Engineer: The target is bacterial glucose-1-phosphate thymidylyltransferase: MLYGSIPAGGLGTRLQPIGFSKELAPVNGRAVIEYLIERLLLAGVDKIFINTAEDKTDLIRYLSTKSIYKDNLIYLVRERRGLLDGIVKPAEFLRSDDELFFGLPDTIWYPATAYQKVRAQKGNLVLGLFDTGTPERFDSVVTDSNNKILSIDVKVAHPKTKWTWAIGKLKVGIVPELVRLAQAQTGTPLFGSAMHAYSIASPSFGVKIEDSSCLDIGEPRDYRIAEQFVHDHAQ

The starting nanobody, numbered sequentially rather than by an antibody scheme, is: QLQLVESGGGLVQAGGSMRLSCAASGSFDDGASGWHRQAPGKQRELVAAIDGDDTAYDDSVKGRFTISRDNTKNTVYLQMNSLKVEDTAVYYCARLDRRGEFRIYWGQGTQVTVSS

Analyst: All structures and binding effects discussed here are predicted by computation, and none is measured.

Engineer: The first trial makes p.Arg98Met and p.Phe102Arg in the binder's CDR3. What happens?

Analyst: A large predicted loss. Arg98 starts against target Ala234, while Phe102 has no steady partner. The variant cannot be placed reliably on the target, so contacts cannot tell us which mutation is responsible.

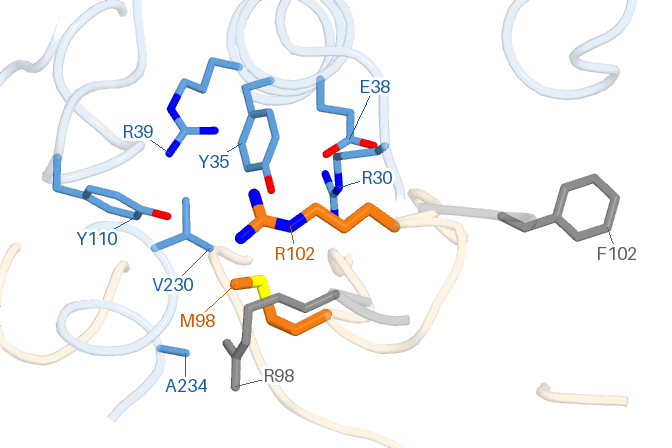
Binder p.Arg98Met and p.Phe102Arg are overlaid on the earlier pose, with old side chains gray, new ones orange, and target residues including Arg30, Arg39 and Ala234 blue. In every panel, a dashed line is a polar contact in that particular model; the discussion ignores those that don't recur across predictions.

Engineer: What about p.Gly34Tyr in CDR1 with p.Asp54Ser in CDR2?

Analyst: This also gives a large predicted loss, with no dependable pose. Gly34 originally grazes target Leu42, and Asp54 rests on target Pro111, hydrogen-bonds to Thr113 and forms a salt bridge with Lys117. Serine gives up that charge and tyrosine may crowd Leu42, so either could hurt.

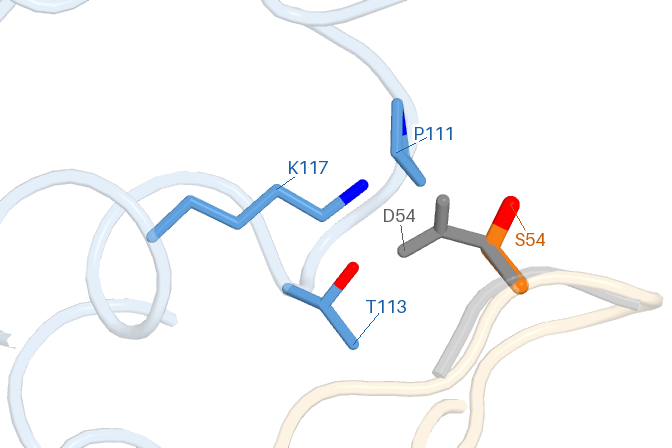
Binder p.Asp54Ser is overlaid on the earlier pose beside target Pro111, Thr113 and Lys117.

Engineer: And p.Asp51Trp in CDR2 with p.Arg103Trp in CDR3?

Analyst: The predicted loss is large. Asp51 lies against target Pro111 and Ala112, hydrogen-bonding to the latter's backbone, and a bulky ring may not fit there. Replacing Arg103 removes a positive charge near target Arg30, but the pose is too uncertain to show any benefit.

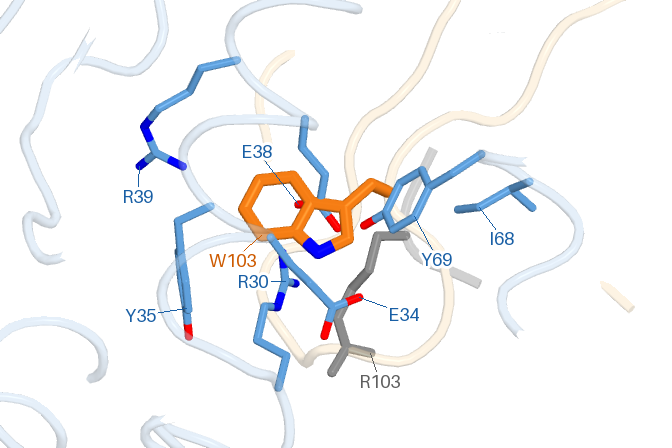
Binder p.Arg103Trp is overlaid on the earlier pose near target Arg30, Glu38 and Ile68.

Engineer: Suppose p.Asp54Ser is paired with p.Arg103Trp.

Analyst: Again a large predicted loss, without a reliable placement. Relieving repulsion from target Arg30 may not make up for losing the salt bridge to Lys117, or the tryptophan may itself be harmful. The starting design stays.

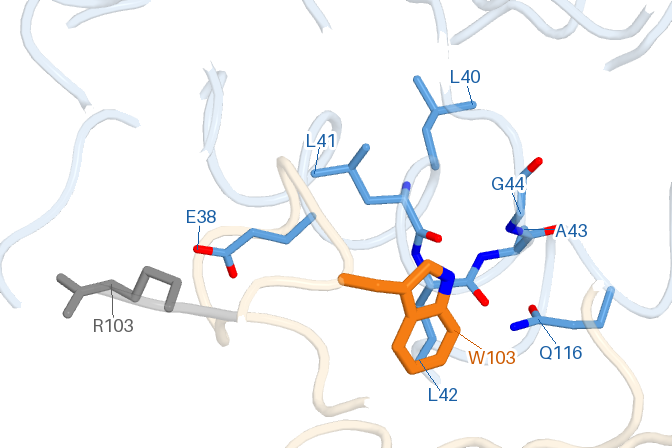
Binder p.Arg103Trp is overlaid on the earlier pose with target Glu38, Leu41 and Leu42.

Engineer: How do p.Arg99Leu and p.Phe102Pro, both in CDR3, fare?

Analyst: They bring a predicted gain and become the best design so far. Arg99 only brushes target Arg30, and leucine brushes both Arg30 and Ala234. Neither residue at binder position 102 has a steady contact. Less positive charge near Arg30, or a loop stiffened by proline, could help, but these faint contacts don't settle it.

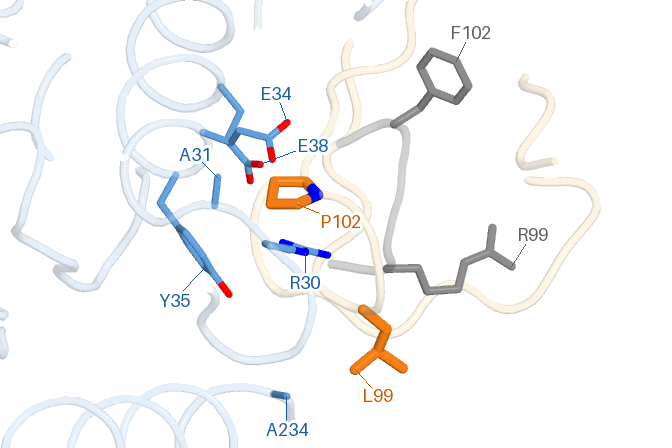
Binder p.Arg99Leu and p.Phe102Pro appear near target Arg30 and Ala234, with the old binder overlaid on the new pose.

Engineer: On that design, what do p.Asp29Pro and p.Gly34Ala do in CDR1?

Analyst: The prediction is essentially unchanged, so neither is kept. Binder position 29 skims target Gln235 either way. Alanine's methyl group settles against target Leu42, which glycine hardly reaches, suggesting room for a small side chain.

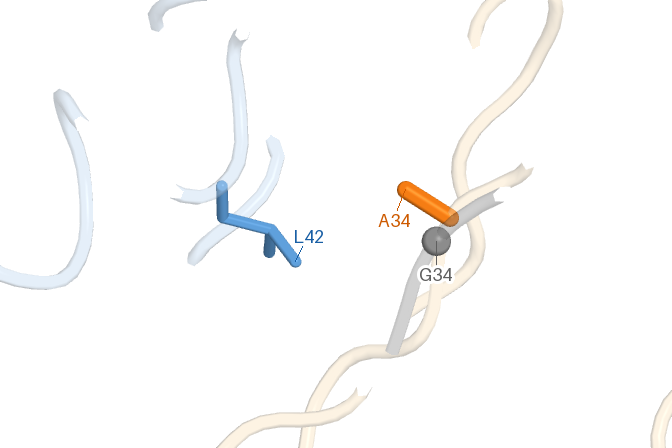
Binder p.Gly34Ala is shown beside target Leu42.

Engineer: Next is p.Ser33Val in CDR1 with p.Arg103Lys.

Analyst: That is a predicted loss. Valine, like serine, only grazes target Leu42. Arg103 lightly touches target Glu38 and Ile68, whereas lysine rests on Ile68 and hydrogen-bonds through its own backbone to Tyr69. However, binder Leu96 loses its packing against Leu42, which may outweigh those additions.

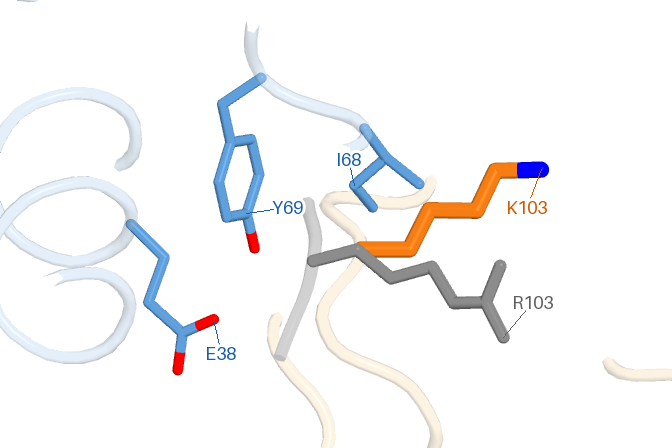
Binder p.Arg103Lys is shown with target Glu38, Ile68 and Tyr69.

Engineer: What comes of p.Asp29Arg with p.Gly34Ile?

Analyst: A large predicted loss, and no trustworthy pose. Beforehand, Asp29 just reaches target Gln235 and Gly34 just reaches Leu42. Branched isoleucine may overfill a space that accepts alanine, though the arginine could contribute.

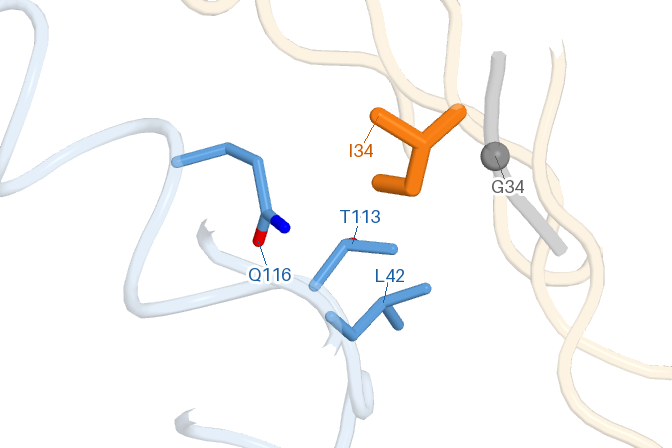
Binder p.Gly34Ile is shown with target Leu42, Thr113 and Gln116.

Engineer: And p.Ser33Val together with p.Pro102Tyr?

Analyst: The pair produces a large predicted loss. Ser33 has only a glancing contact with target Leu42, Pro102 has no steady one, and the variant's placement is uncertain. Contacts don't explain this, although proline may matter for loop shape.

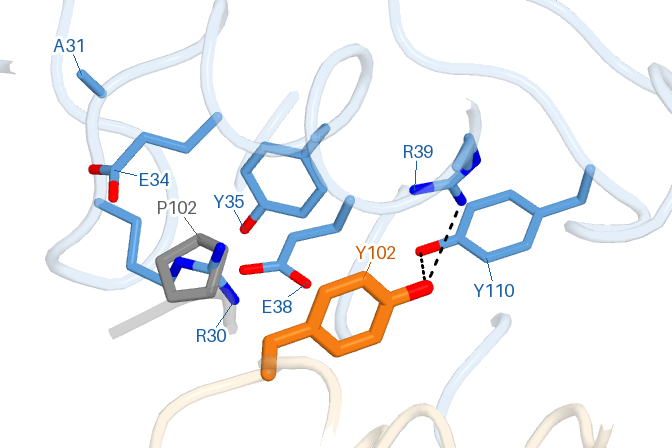
Binder p.Pro102Tyr is shown near target Arg30, Tyr35 and Glu38.

Engineer: What if p.Asp51Trp comes with p.Pro102Asp?

Analyst: Another large predicted loss, with the pose unresolved. Tryptophan replaces the aspartate fitted against target Pro111 and Ala112, while the proline it accompanies has no steady contact to lose. Both trials containing Trp51 go badly, but neither isolates it.

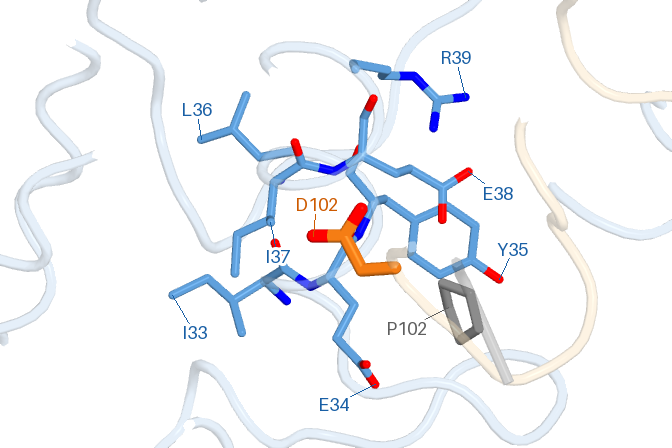
Binder p.Pro102Asp is overlaid on the earlier pose near target Glu34, Tyr35 and Glu38.

Engineer: How about p.Ala56Phe in CDR2 and p.Ile104Leu in CDR3?

Analyst: A predicted gain, and both carry forward. Ala56 touches target Gln116 and Lys117, while phenylalanine lies on Gln116 alone, perhaps offering it a broader surface. Leu104 keeps isoleucine's contact with target Leu41 and also reaches Glu38. Elsewhere, binder His36 now packs against target Leu42, and binder Gln43 hydrogen-bonds to target Asp46. Binder Asp51 trades its Pro111 and Ala112 contacts for a hydrogen bond to target Thr113. The interface seems to resettle, and neither mutation can take sole credit.

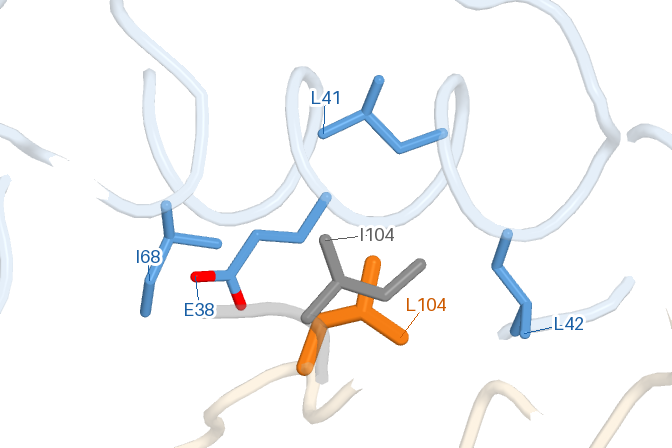
Binder p.Ile104Leu is shown with target Glu38, Leu41, Leu42 and Ile68.

Engineer: From there, what follows from p.Asp30Arg in CDR1 and p.Arg103Gly?

Analyst: The result is a predicted gain, making this the best design so far. Binder Asp30 has no steady partner, but the arginine hydrogen-bonds to the backbone of target Gln235. Gly103 only skims target Arg30 and Glu38, and it removes a positive charge close to that target arginine, plausibly easing repulsion. Binder Arg98 also gains a hydrogen bond to the backbone of target His233, while binder Gln43 loses its bond to Asp46.

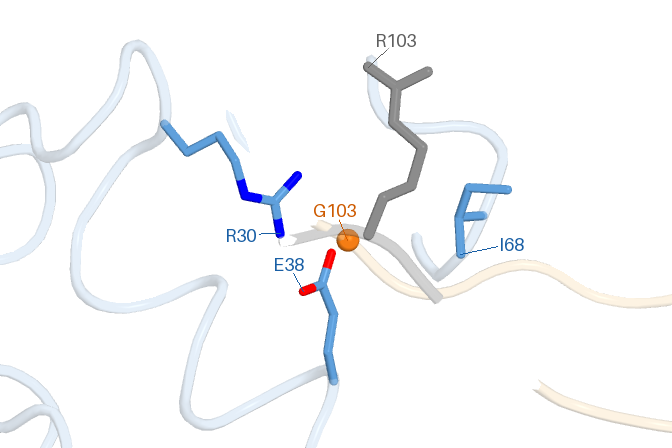
Binder p.Arg103Gly is shown with target Arg30, Glu38 and Ile68.

Engineer: What does the trial of p.Ser33Ala and p.Arg98Glu give?

Analyst: A predicted loss. Binder position 33 still only grazes target Leu42. Glu98 exchanges arginine's contacts with target His233 and Ala234 for a salt bridge to Arg39, plus packing and a hydrogen bond with Tyr110. That looks favorable, so the contacts leave the outcome unexplained.

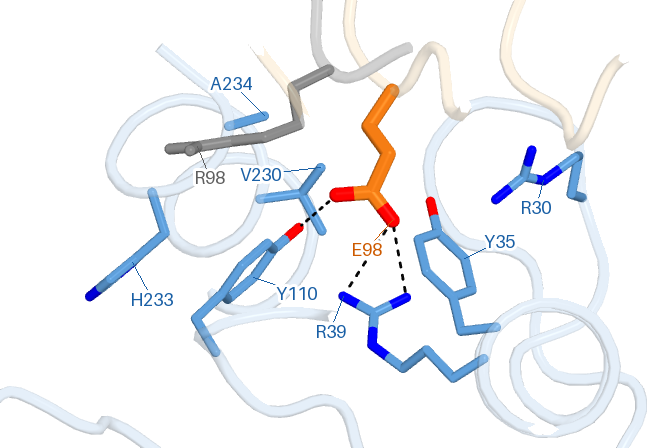
Binder p.Arg98Glu is shown with target Arg39, Tyr110, His233 and Ala234.

Engineer: And p.Arg98Glu with its CDR3 neighbor p.Leu96Ile?

Analyst: They come out about level in the prediction and are not kept. Leu96 rests on target Leu42, and isoleucine adds Glu38 and Arg39. Glu98 loses the bond to target His233 but stays on Ala234, forms a salt bridge with target Arg30, and hydrogen-bonds to Tyr110 and, through its own backbone, Asn28. More contacts need not mean a better design.

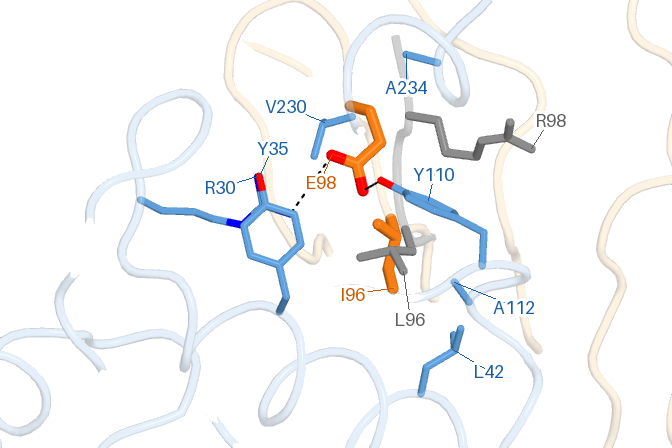
Binder p.Leu96Ile and p.Arg98Glu are shown with target Arg30, Leu42, Tyr110 and Ala234.

Engineer: What about p.Arg98Glu with p.Asp97Asn, also in CDR3?

Analyst: This yields a predicted gain, and both join the best design so far. Neither residue at binder position 97 has a steady target contact. Glu98 again leaves target His233 and Ala234 for the Arg39 salt bridge and the Tyr110 contacts, despite lying near negatively charged target Glu38. Binder Leu104 leaves Glu38 and gains packing and a backbone hydrogen bond with target Tyr69. Since Glu98 appears in a loss, a tie and a gain, its partner seems to matter. Neutralizing position 97 may help by avoiding adjacent negative charges in the loop.

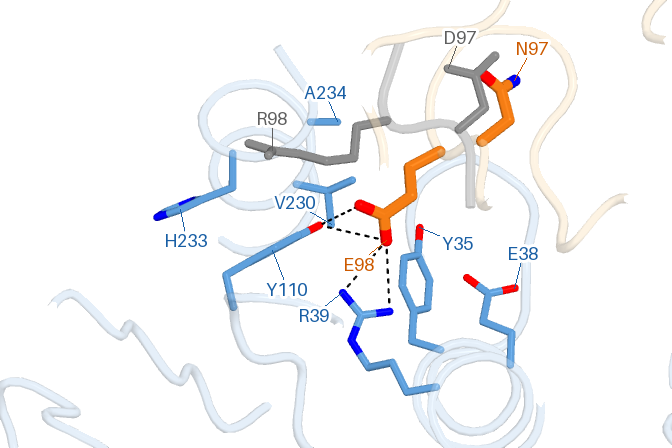
Binder p.Asp97Asn and p.Arg98Glu are shown with target Glu38, Arg39 and Tyr110.

Engineer: How does that design respond to p.Ser33Trp and p.Asp51His?

Analyst: With a predicted loss. Trp33 lacks even serine's light touch on target Leu42, and His51 stays against target Thr113 without aspartate's hydrogen bond. Binder Leu46 comes off target Arg119, and Leu104 loses its bond to Tyr69. These losses may outweigh new packing by binder Leu96, Glu98 and Leu104 on target Leu42, Ala234 and Glu38, respectively, and the relief of Glu98's repulsion from Glu38.

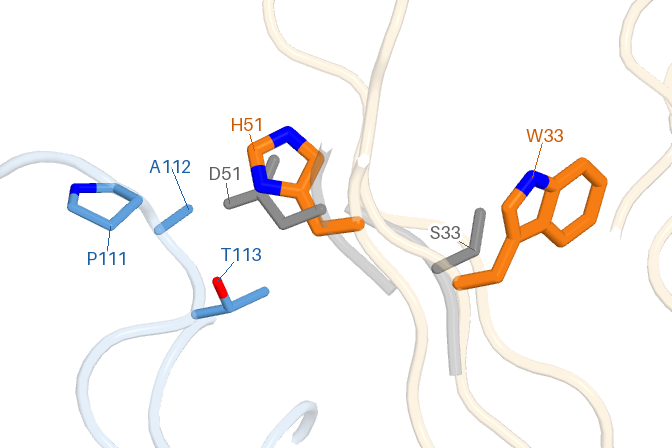
Binder p.Ser33Trp and p.Asp51His are shown with target Pro111, Ala112 and Thr113.

Engineer: What happens with p.Asp29Met and p.Gly34Met?

Analyst: A large loss is predicted. Met29 drops aspartate's faint contact with target Ala234. Met34 presses against target Leu42, which glycine scarcely touches, but binder His36 loses its hydrogen bond to that residue's backbone. Bulk at position 34 may displace this bond, consistent with the tyrosine and isoleucine losses and the tolerance of alanine, though each comes with a second mutation.

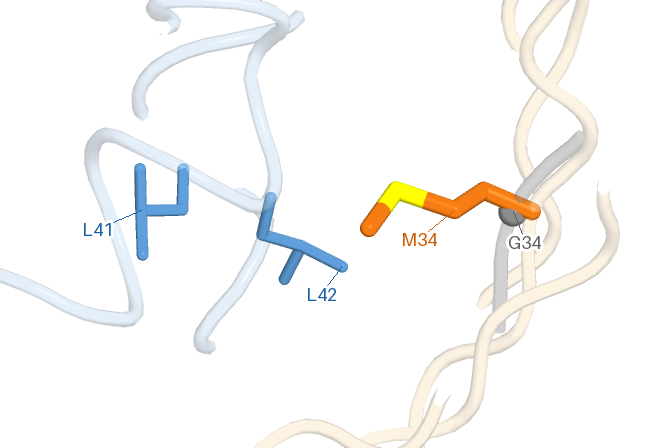
Binder p.Gly34Met is shown beside target Leu41 and Leu42.

Engineer: Which design is best overall?

Analyst: The one carrying p.Asp30Arg, p.Ala56Phe, p.Asp97Asn, p.Arg98Glu, p.Arg99Leu, p.Phe102Pro, p.Arg103Gly and p.Ile104Leu. It shows a large predicted gain over the start, with a confidently modelled interface. Its sequence is: QLQLVESGGGLVQAGGSMRLSCAASGSFDRGASGWHRQAPGKQRELVAAIDGDDTFYDDSVKGRFTISRDNTKNTVYLQMNSLKVEDTAVYYCARLNELGEPGLYWGQGTQVTVSS

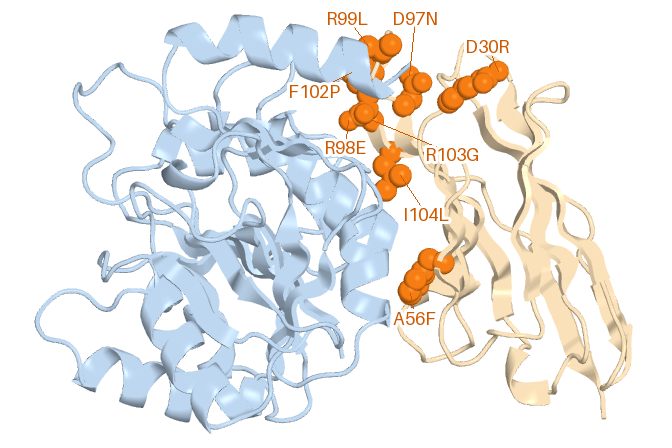
The whole final complex has the target in pale blue and the binder in pale orange, with side chains that differ from the start as orange spheres.

Engineer: So what does this target want from a binder?

Analyst: The predictions favor acidic side chains facing its basic and polar ones. Binder Asp54, Asp58 and Asp59 pair with target Lys117, Arg119 and Lys122, respectively, and binder Asp51 hydrogen-bonds to target Thr113. Binder Glu98, alongside neutral Asn97, engages target Arg39 and Tyr110.

They also favor nonpolar packing, with binder Leu104 on target Leu41, Leu42 and Tyr69, binder Leu99 on target His231 and Ala234, and binder Ala49 and Phe56 on target Gln116. Binder Pro102 ends up against target Arg30. In the framework, Leu46 rests on target Ala43 and Arg119, and His36 bonds to the backbone of target Leu42.

They lean against bulk at binder position 34, replacing Ser33, Asp51, Asp54 or Pro102, and positive charge at binder positions 99 and 103 near target Arg30. Because every trial changes two residues, these preferences for single positions remain inferences.